A minibinder for ribosomal RNA large subunit methyltransferase H

The surface this binder covers on its target, ribosomal RNA large subunit methyltransferase H from Bacillota, combines a proline-rich loop, lysine-bearing helices and an aspartate beside exposed backbone. All structures and binding outcomes here come from computation, and none has been measured.

Target sequence: MYNINIICIGKLKERYLTEACGEYLKRLNAYCSIKIIELDEYRITKSHEADIKTAVKIEGERIIKKIPPASFTIGMFIDGKQLSSSAFADKISKTALNKSSTINFIIGGSYGLSDNVRKVCDEIISLSPMTFPHQLFRIILLEQLYRAFTILNGGSYHK

Starting binder, 89 residues: QDSALRELLRELIREQNEAFAIPDPEDREAAIARLARRFGRALAARTGKDEAELERKLRRALRFMYDRYGGDPEKREVKAKALVAHLTD

Backbone model:
């Protein structure tokens, strides 16, 4: 069966995000074992390039410690490979069949993801060339996962 | 301190590369099993975590690493570092 981990930086700050997240997790539990692993943001007082680089590096180290052994890791990067909903569903099923039934999705914080996280990822995927707040992006990813599982199970949700 | 763990990681990477270079599958699996036992013991001593559990996790992870990254030494090194970071967290 599918074991899905969402490894992400930051907490959901708004009730509507928390409620949306809860609804998608409820729906997804019909298809997979899914966990959200929330990690603390590294707070910076200055927005200089060096401070941002330090923040993403430390956040990356936090992320890497939470990646379980013998799992397949997908990084959510804006410059990653873009997939249709059907191709994304196919990717998930083939990964579970041929690579690992434990699949991790990594979502960065406000300043993105470090190079050390990119190097650890088995694959880099983008849901859109557009930029989204990382908290909202978590909900978007959950929606795309739900859609993928409905496709794999012959549901009519997608369309 | 960090230097002792860094040295252990270097040893793991070297021995992983040696084990993965063994062409015979049975001999390779035996080398992976020995590596997992030795490093499971070493990590248990440093972390206080259960030795048998660390050995099982290491053996599974090393087999997975051979299957997925056996032909990619750079990725193996990155994954080995991540594995040790996870097991010592």

The binder meets this surface mainly with its third and fourth helices. Each trial makes substitutions in the incumbent, the best design so far, and is judged against it.

What happens in trial 1, which changes the binder's arginine 60 to tyrosine, phenylalanine 64 to leucine and tyrosine 69 to arginine?

Prediction: The combination is computed to be strongly unfavorable, with no reliable placement on the target. Originally, Arg60 touches the target's Ala70, Phe64 covers Ala70, Ser71 and Ser100, and Tyr69 hydrogen-bonds to Asp122. Losing either ring could matter, but the effects cannot be separated.

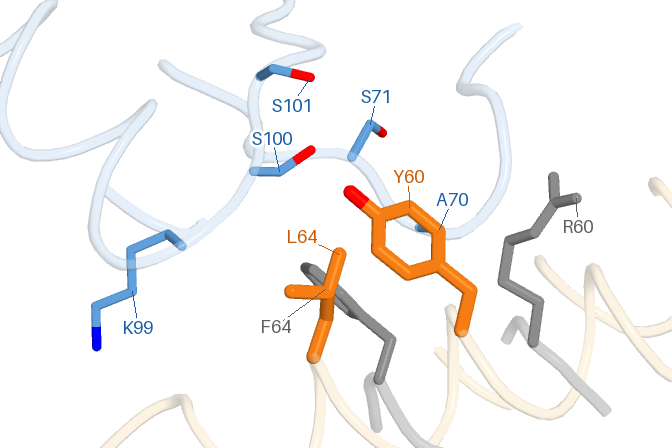
Phenylalanine 64 to leucine and arginine 60 to tyrosine near the target's Ala70, Ser71 and Ser100, with old side chains gray, new ones orange and target residues blue. Throughout, dashed lines are the polar contacts of just the one model drawn; the text follows the consensus of the predictions, so the two can differ.

How does aspartate 89 to glutamate, at the binder's tip, fare in trial 2?

Prediction: It is expected to reduce affinity. Both acids form a salt bridge with the target's Lys66, but glutamate rests against that lysine and gives up aspartate's contact with Lys65. The shorter side chain may fit the lysine pair better.

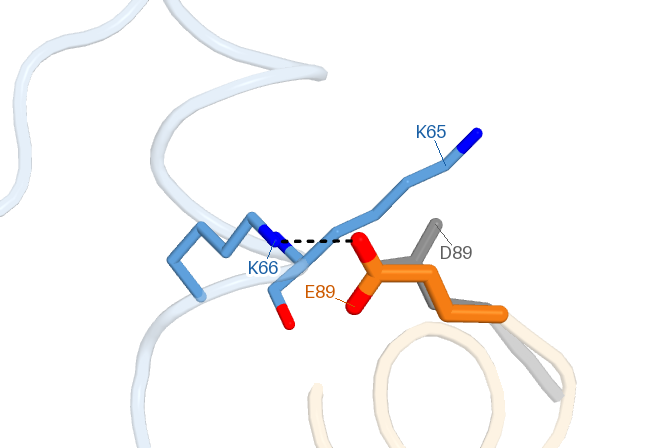
Aspartate 89 to glutamate beside the target's Lys65 and Lys66.

What comes of histidine 86 to tyrosine, in the fourth helix, in trial 3?

Prediction: This substitution is expected to enhance affinity and joins the incumbent. Histidine hydrogen-bonds to the backbone of the target's Lys65 and Ile67 and touches Ile67 and Pro69. Tyrosine gives up those bonds but lies along Lys66, Ile67, Pro68 and Pro69. Aromatic rings pair well with prolines, so broader coverage probably outweighs the lost bonds.

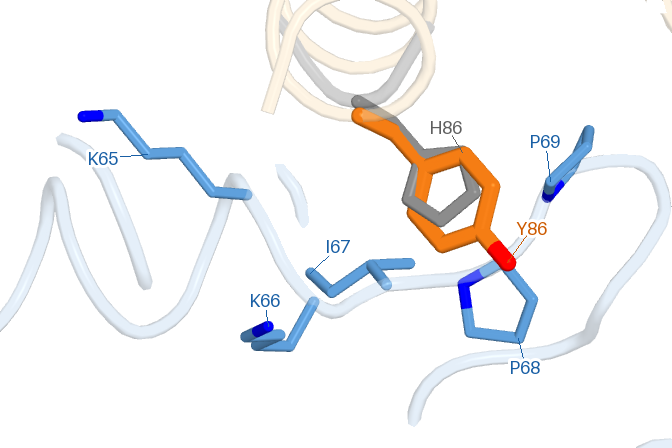
Histidine 86 to tyrosine along the target's Lys65 to Pro69.

What if trial 4 combines tyrosine 69 to phenylalanine, leucine 83 to valine and tyrosine 86 to glutamine?

Prediction: A large reduction in affinity is expected, and the binding arrangement becomes uncertain. Phenylalanine lacks the hydroxyl that bonds to the target's Asp122, valine has less reach toward Pro69, and glutamine offers the proline loop no ring. Any of these could contribute.

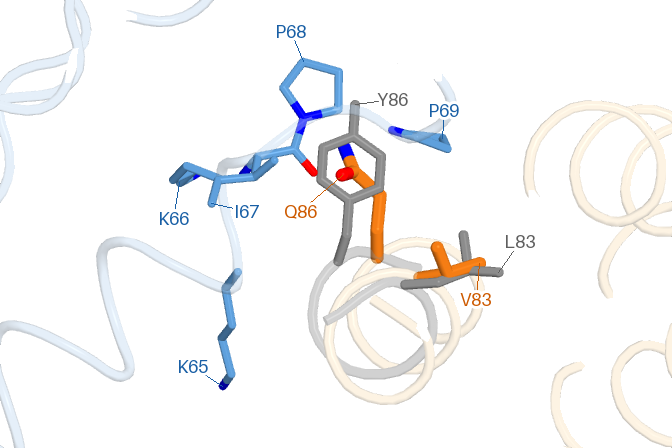
Tyrosine 86 to glutamine and leucine 83 to valine near the target's Lys65 to Pro69.

What does lysine 75 to asparagine do in trial 5?

Prediction: It is computed to be highly unfavorable, leaving no dependable model of the complex. From the fourth helix, Lys75 donates hydrogen bonds to the backbone of the target's Lys119 and Cys121. Asparagine is uncharged and probably too short to reach those carbonyls.

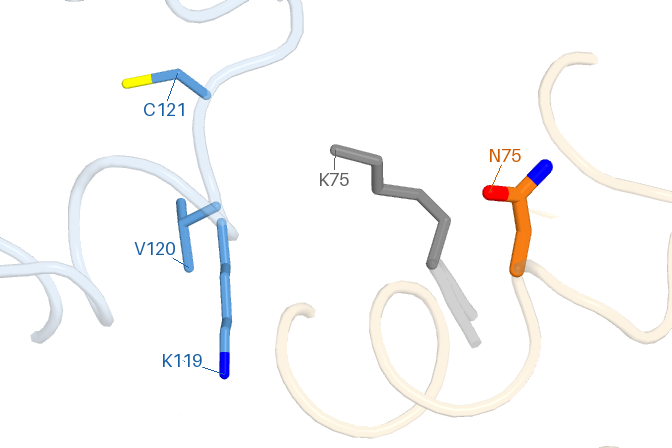
Lysine 75 to asparagine, laid onto the earlier design's pose, with the target's Lys119, Val120 and Cys121.

How does the design respond to tyrosine 86 to methionine in trial 6?

Prediction: Affinity is expected to fall sharply. Methionine touches the target's Lys65 and Pro69 but leaves Lys66, Ile67 and Pro68, and the binder's Leu83 slips off Pro69. The binder's Arg68 gains hydrogen bonds to the backbone of Asn98 and Lys99, apparently without compensating. A flexible hydrophobic chain seems a poor stand-in for a flat ring.

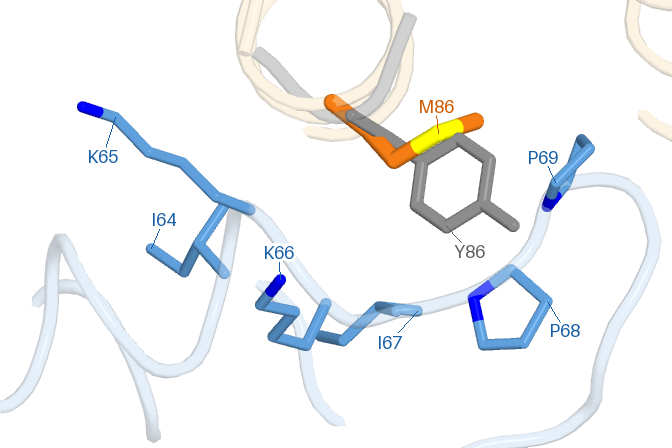
Tyrosine 86 to methionine beside the target's Ile64 to Pro69.

What about tyrosine 66 to alanine, in the binder's third helix, in trial 7?

Prediction: The substitution is computed to be roughly neutral, and the incumbent stays. Neither side chain keeps a lasting contact with the target. The binder's Arg68 picks up a hydrogen bond to the backbone of the target's Asn98, with no evident benefit.

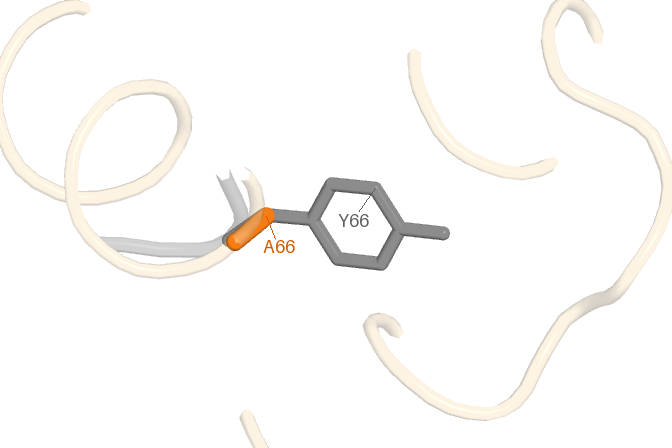
Tyrosine 66 to alanine, with no target residue close enough to be drawn.

Where does tyrosine 86 to aspartate lead in trial 8?

Prediction: It is expected to reduce affinity greatly, and the binder cannot be placed with confidence. Despite the target's nearby lysines, the surface under tyrosine is largely nonpolar. A short, charged side chain would likely cover little of Ile67, Pro68 and Pro69 and be costly to shield from water.

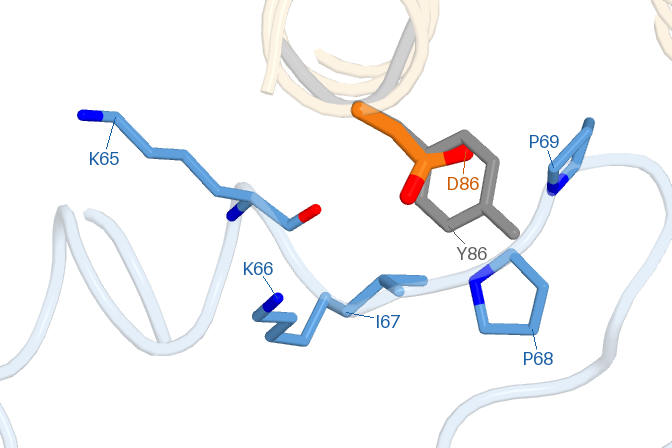
Tyrosine 86 to aspartate, laid onto the earlier design's pose, near the target's Lys65 to Pro69.

What follows in trial 9 from leucine 83 to glutamate, alanine 85 to isoleucine and aspartate 89 to glutamate?

Prediction: Together they are computed to be very unfavorable. Ile85 meets the target's Lys65 more fully than alanine does, and the binder's Leu87 gains contact with Pro69. However, Glu83 sets a charge against that nonpolar proline, while Glu89 only grazes Lys65 and loses the salt bridge to Lys66. The last substitution is unfavorable alone, but its share here is unknown.

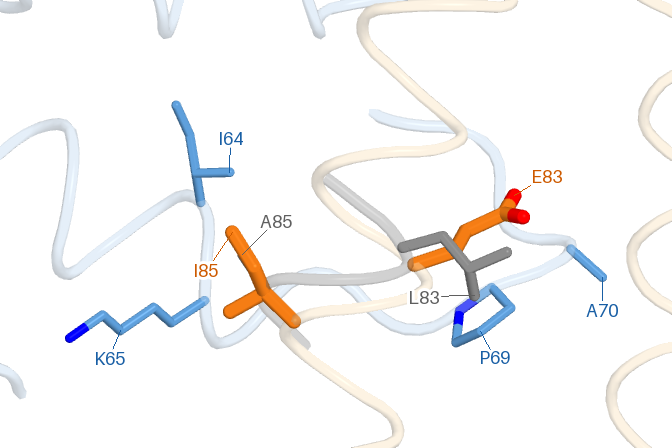
Leucine 83 to glutamate and alanine 85 to isoleucine near the target's Ile64, Lys65, Pro69 and Ala70.

How do valine 78 to serine, alanine 82 to leucine and tyrosine 86 to glutamate fare in trial 10?

Prediction: The set is expected to reduce affinity severely, with no trustworthy bound position. Serine removes nonpolar bulk from beside the target's Lys119 and Val120, leucine may crowd the spot where alanine brushes Ile64 and Val120, and glutamate takes the ring off the proline loop. No single cause is isolated.

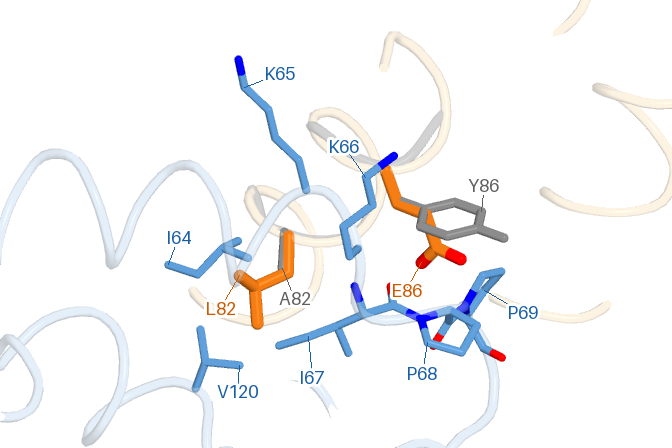
Tyrosine 86 to glutamate and alanine 82 to leucine, laid onto the earlier design's pose, near the target's Ile64 to Pro69 and Val120.

What is the effect of lysine 79 to arginine in trial 11?

Prediction: This fourth-helix substitution is computed to be unfavorable. Arginine keeps both the hydrogen bond to the backbone of the target's Val120 and the salt bridge with Asp122, so the contacts do not explain the loss.

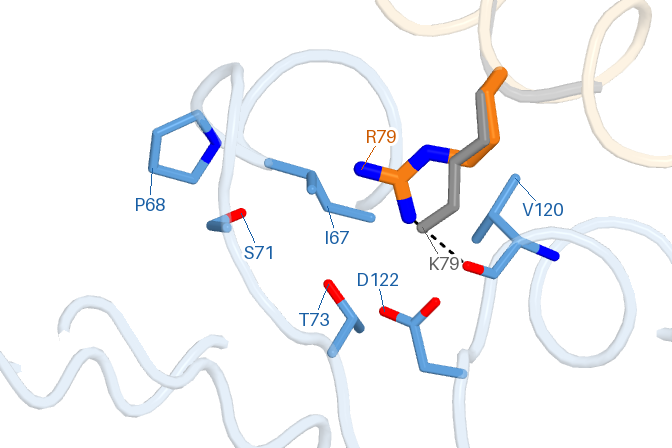
Lysine 79 to arginine near the target's Thr73, Val120 and Asp122.

And lysine 79 to phenylalanine in trial 12?

Prediction: A steep drop in affinity is expected, and no convincing complex emerges. Phenylalanine can neither donate a hydrogen bond to the target's Val120 nor pair with Asp122. Taken with the arginine result, this suggests that both lysine's charge and its shape matter.

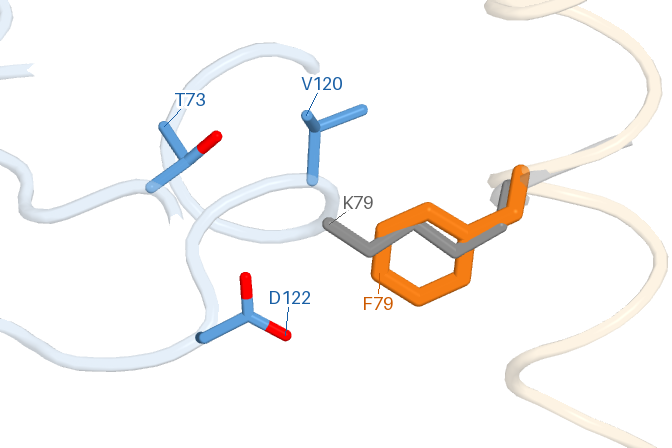
Lysine 79 to phenylalanine, laid onto the earlier design's pose, with the target's Thr73, Val120 and Asp122.

What does trial 13 yield with tyrosine 69 to lysine, valine 78 to methionine and aspartate 89 to arginine?

Prediction: The trio is computed to be strongly unfavorable, and its position on the target is unresolved. It replaces the hydroxyl bonded to the target's Asp122, lengthens the side chain against Lys119 and Val120, and puts a positive charge by Lys65 and Lys66. Repulsion there is plausible, though not tested separately.

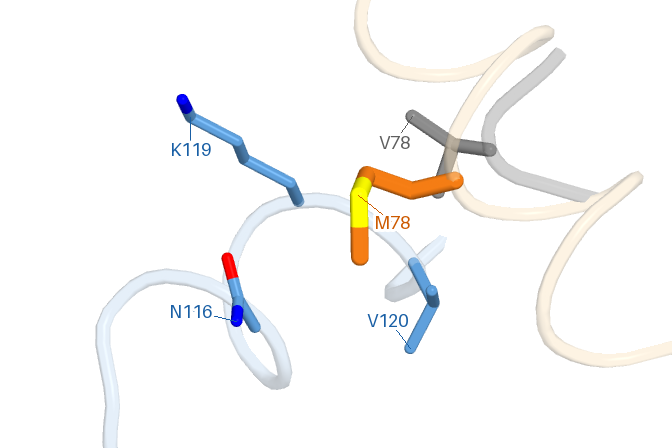
Valine 78 to methionine near the target's Asn116, Lys119 and Val120.

What happens in trial 14, with leucine 9 to alanine, arginine 60 to aspartate and aspartate 67 to arginine?

Prediction: The combination is computed to be favorable and becomes the incumbent. Position 9, in the first helix, and position 67, in the third, have no persistent target contact before or after, and position 60 loses its contact with the target's Ala70. The binder's unchanged Arg68, however, gains a salt bridge with Asp122. The benefit may be indirect, and no one substitution can be credited.

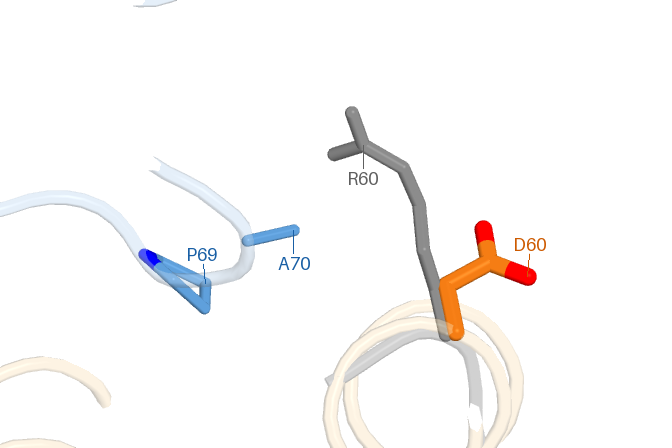
Arginine 60 to aspartate near the target's Pro69 and Ala70.

How does tyrosine 86 to histidine fare on this background in trial 15?

Prediction: Restoring histidine is expected to reduce affinity. It regains the backbone hydrogen bonds to the target's Lys65 and Ile67 and touches Ile67, Pro68 and Pro69, but misses Lys66. Again, the larger ring seems worth more than those bonds.

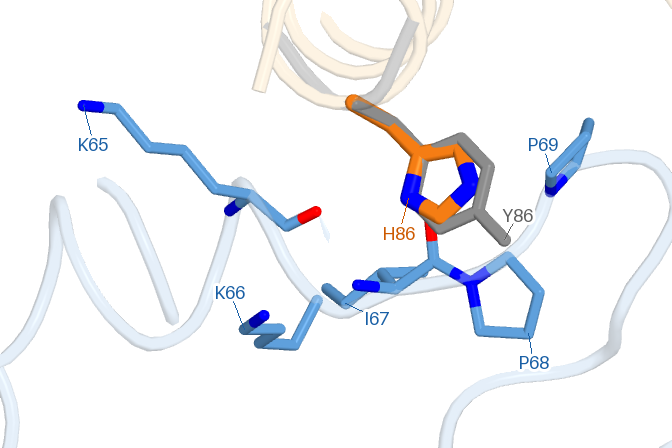
Tyrosine 86 to histidine along the target's Lys65 to Pro69.

What comes of leucine 83 to phenylalanine in trial 16?

Prediction: It is computed to be unfavorable. Phenylalanine touches the target's Pro69 just as leucine does, while the binder's Lys79 no longer rests against Val120. The bulkier side chain may nudge the fourth helix without finding a new partner.

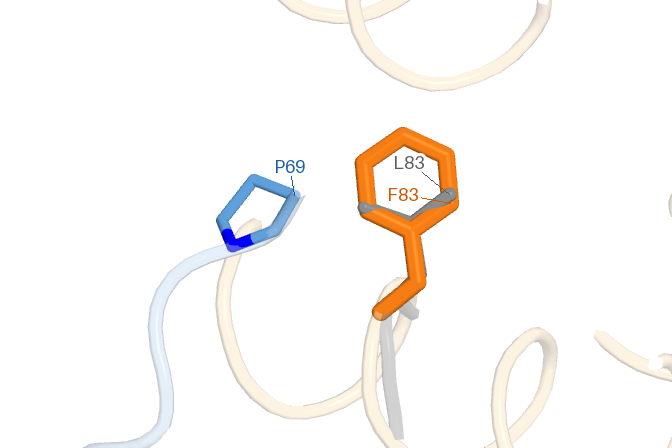
Leucine 83 to phenylalanine beside the target's Pro69.

The best design overall comes from trial 14. It carries histidine 86 to tyrosine, leucine 9 to alanine, arginine 60 to aspartate and aspartate 67 to arginine. Its interface is modelled with confidence, and it is expected to bind more tightly than the start.

Final binder: QDSALRELARELIREQNEAFAIPDPEDREAAIARLARRFGRALAARTGKDEAELERKLRDALRFMYRRYGGDPEKREVKAKALVAYLTD

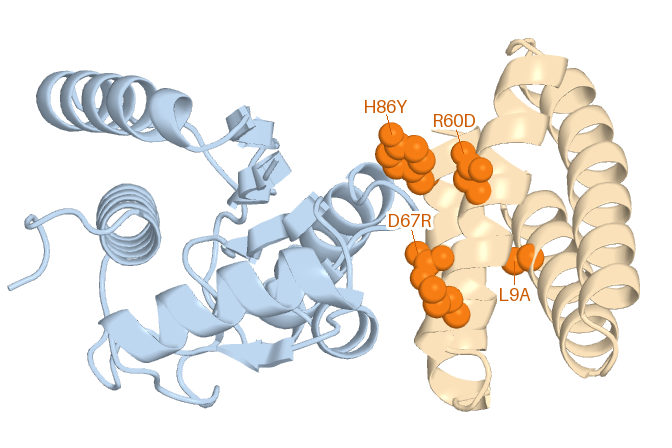
The whole final complex, with the target pale blue, the binder pale orange and side chains that differ from the start as orange spheres.

What does this target want from a binder?

Along the target's proline loop, the predictions favor a broad aromatic ring at binder position 86, tyrosine above histidine, with leucine at 83 and a short acid at 89 for the neighboring lysines. Around the target's Lys119 to Asp122, they favor lysines at 75 and 79 to reach backbone carbonyls, with Lys79 also pairing with Asp122. The best design also uses the binder's Phe64 against Ala70, Ser71 and Ser100, its Arg68 and Tyr69 at Asp122, and its Val78 against Lys119 and Val120, though none of these is varied alone.

The predictions argue against methionine or aspartate at 86, a shorter neutral side chain at 75, arginine or phenylalanine at 79, phenylalanine at 83 and a longer acid at 89.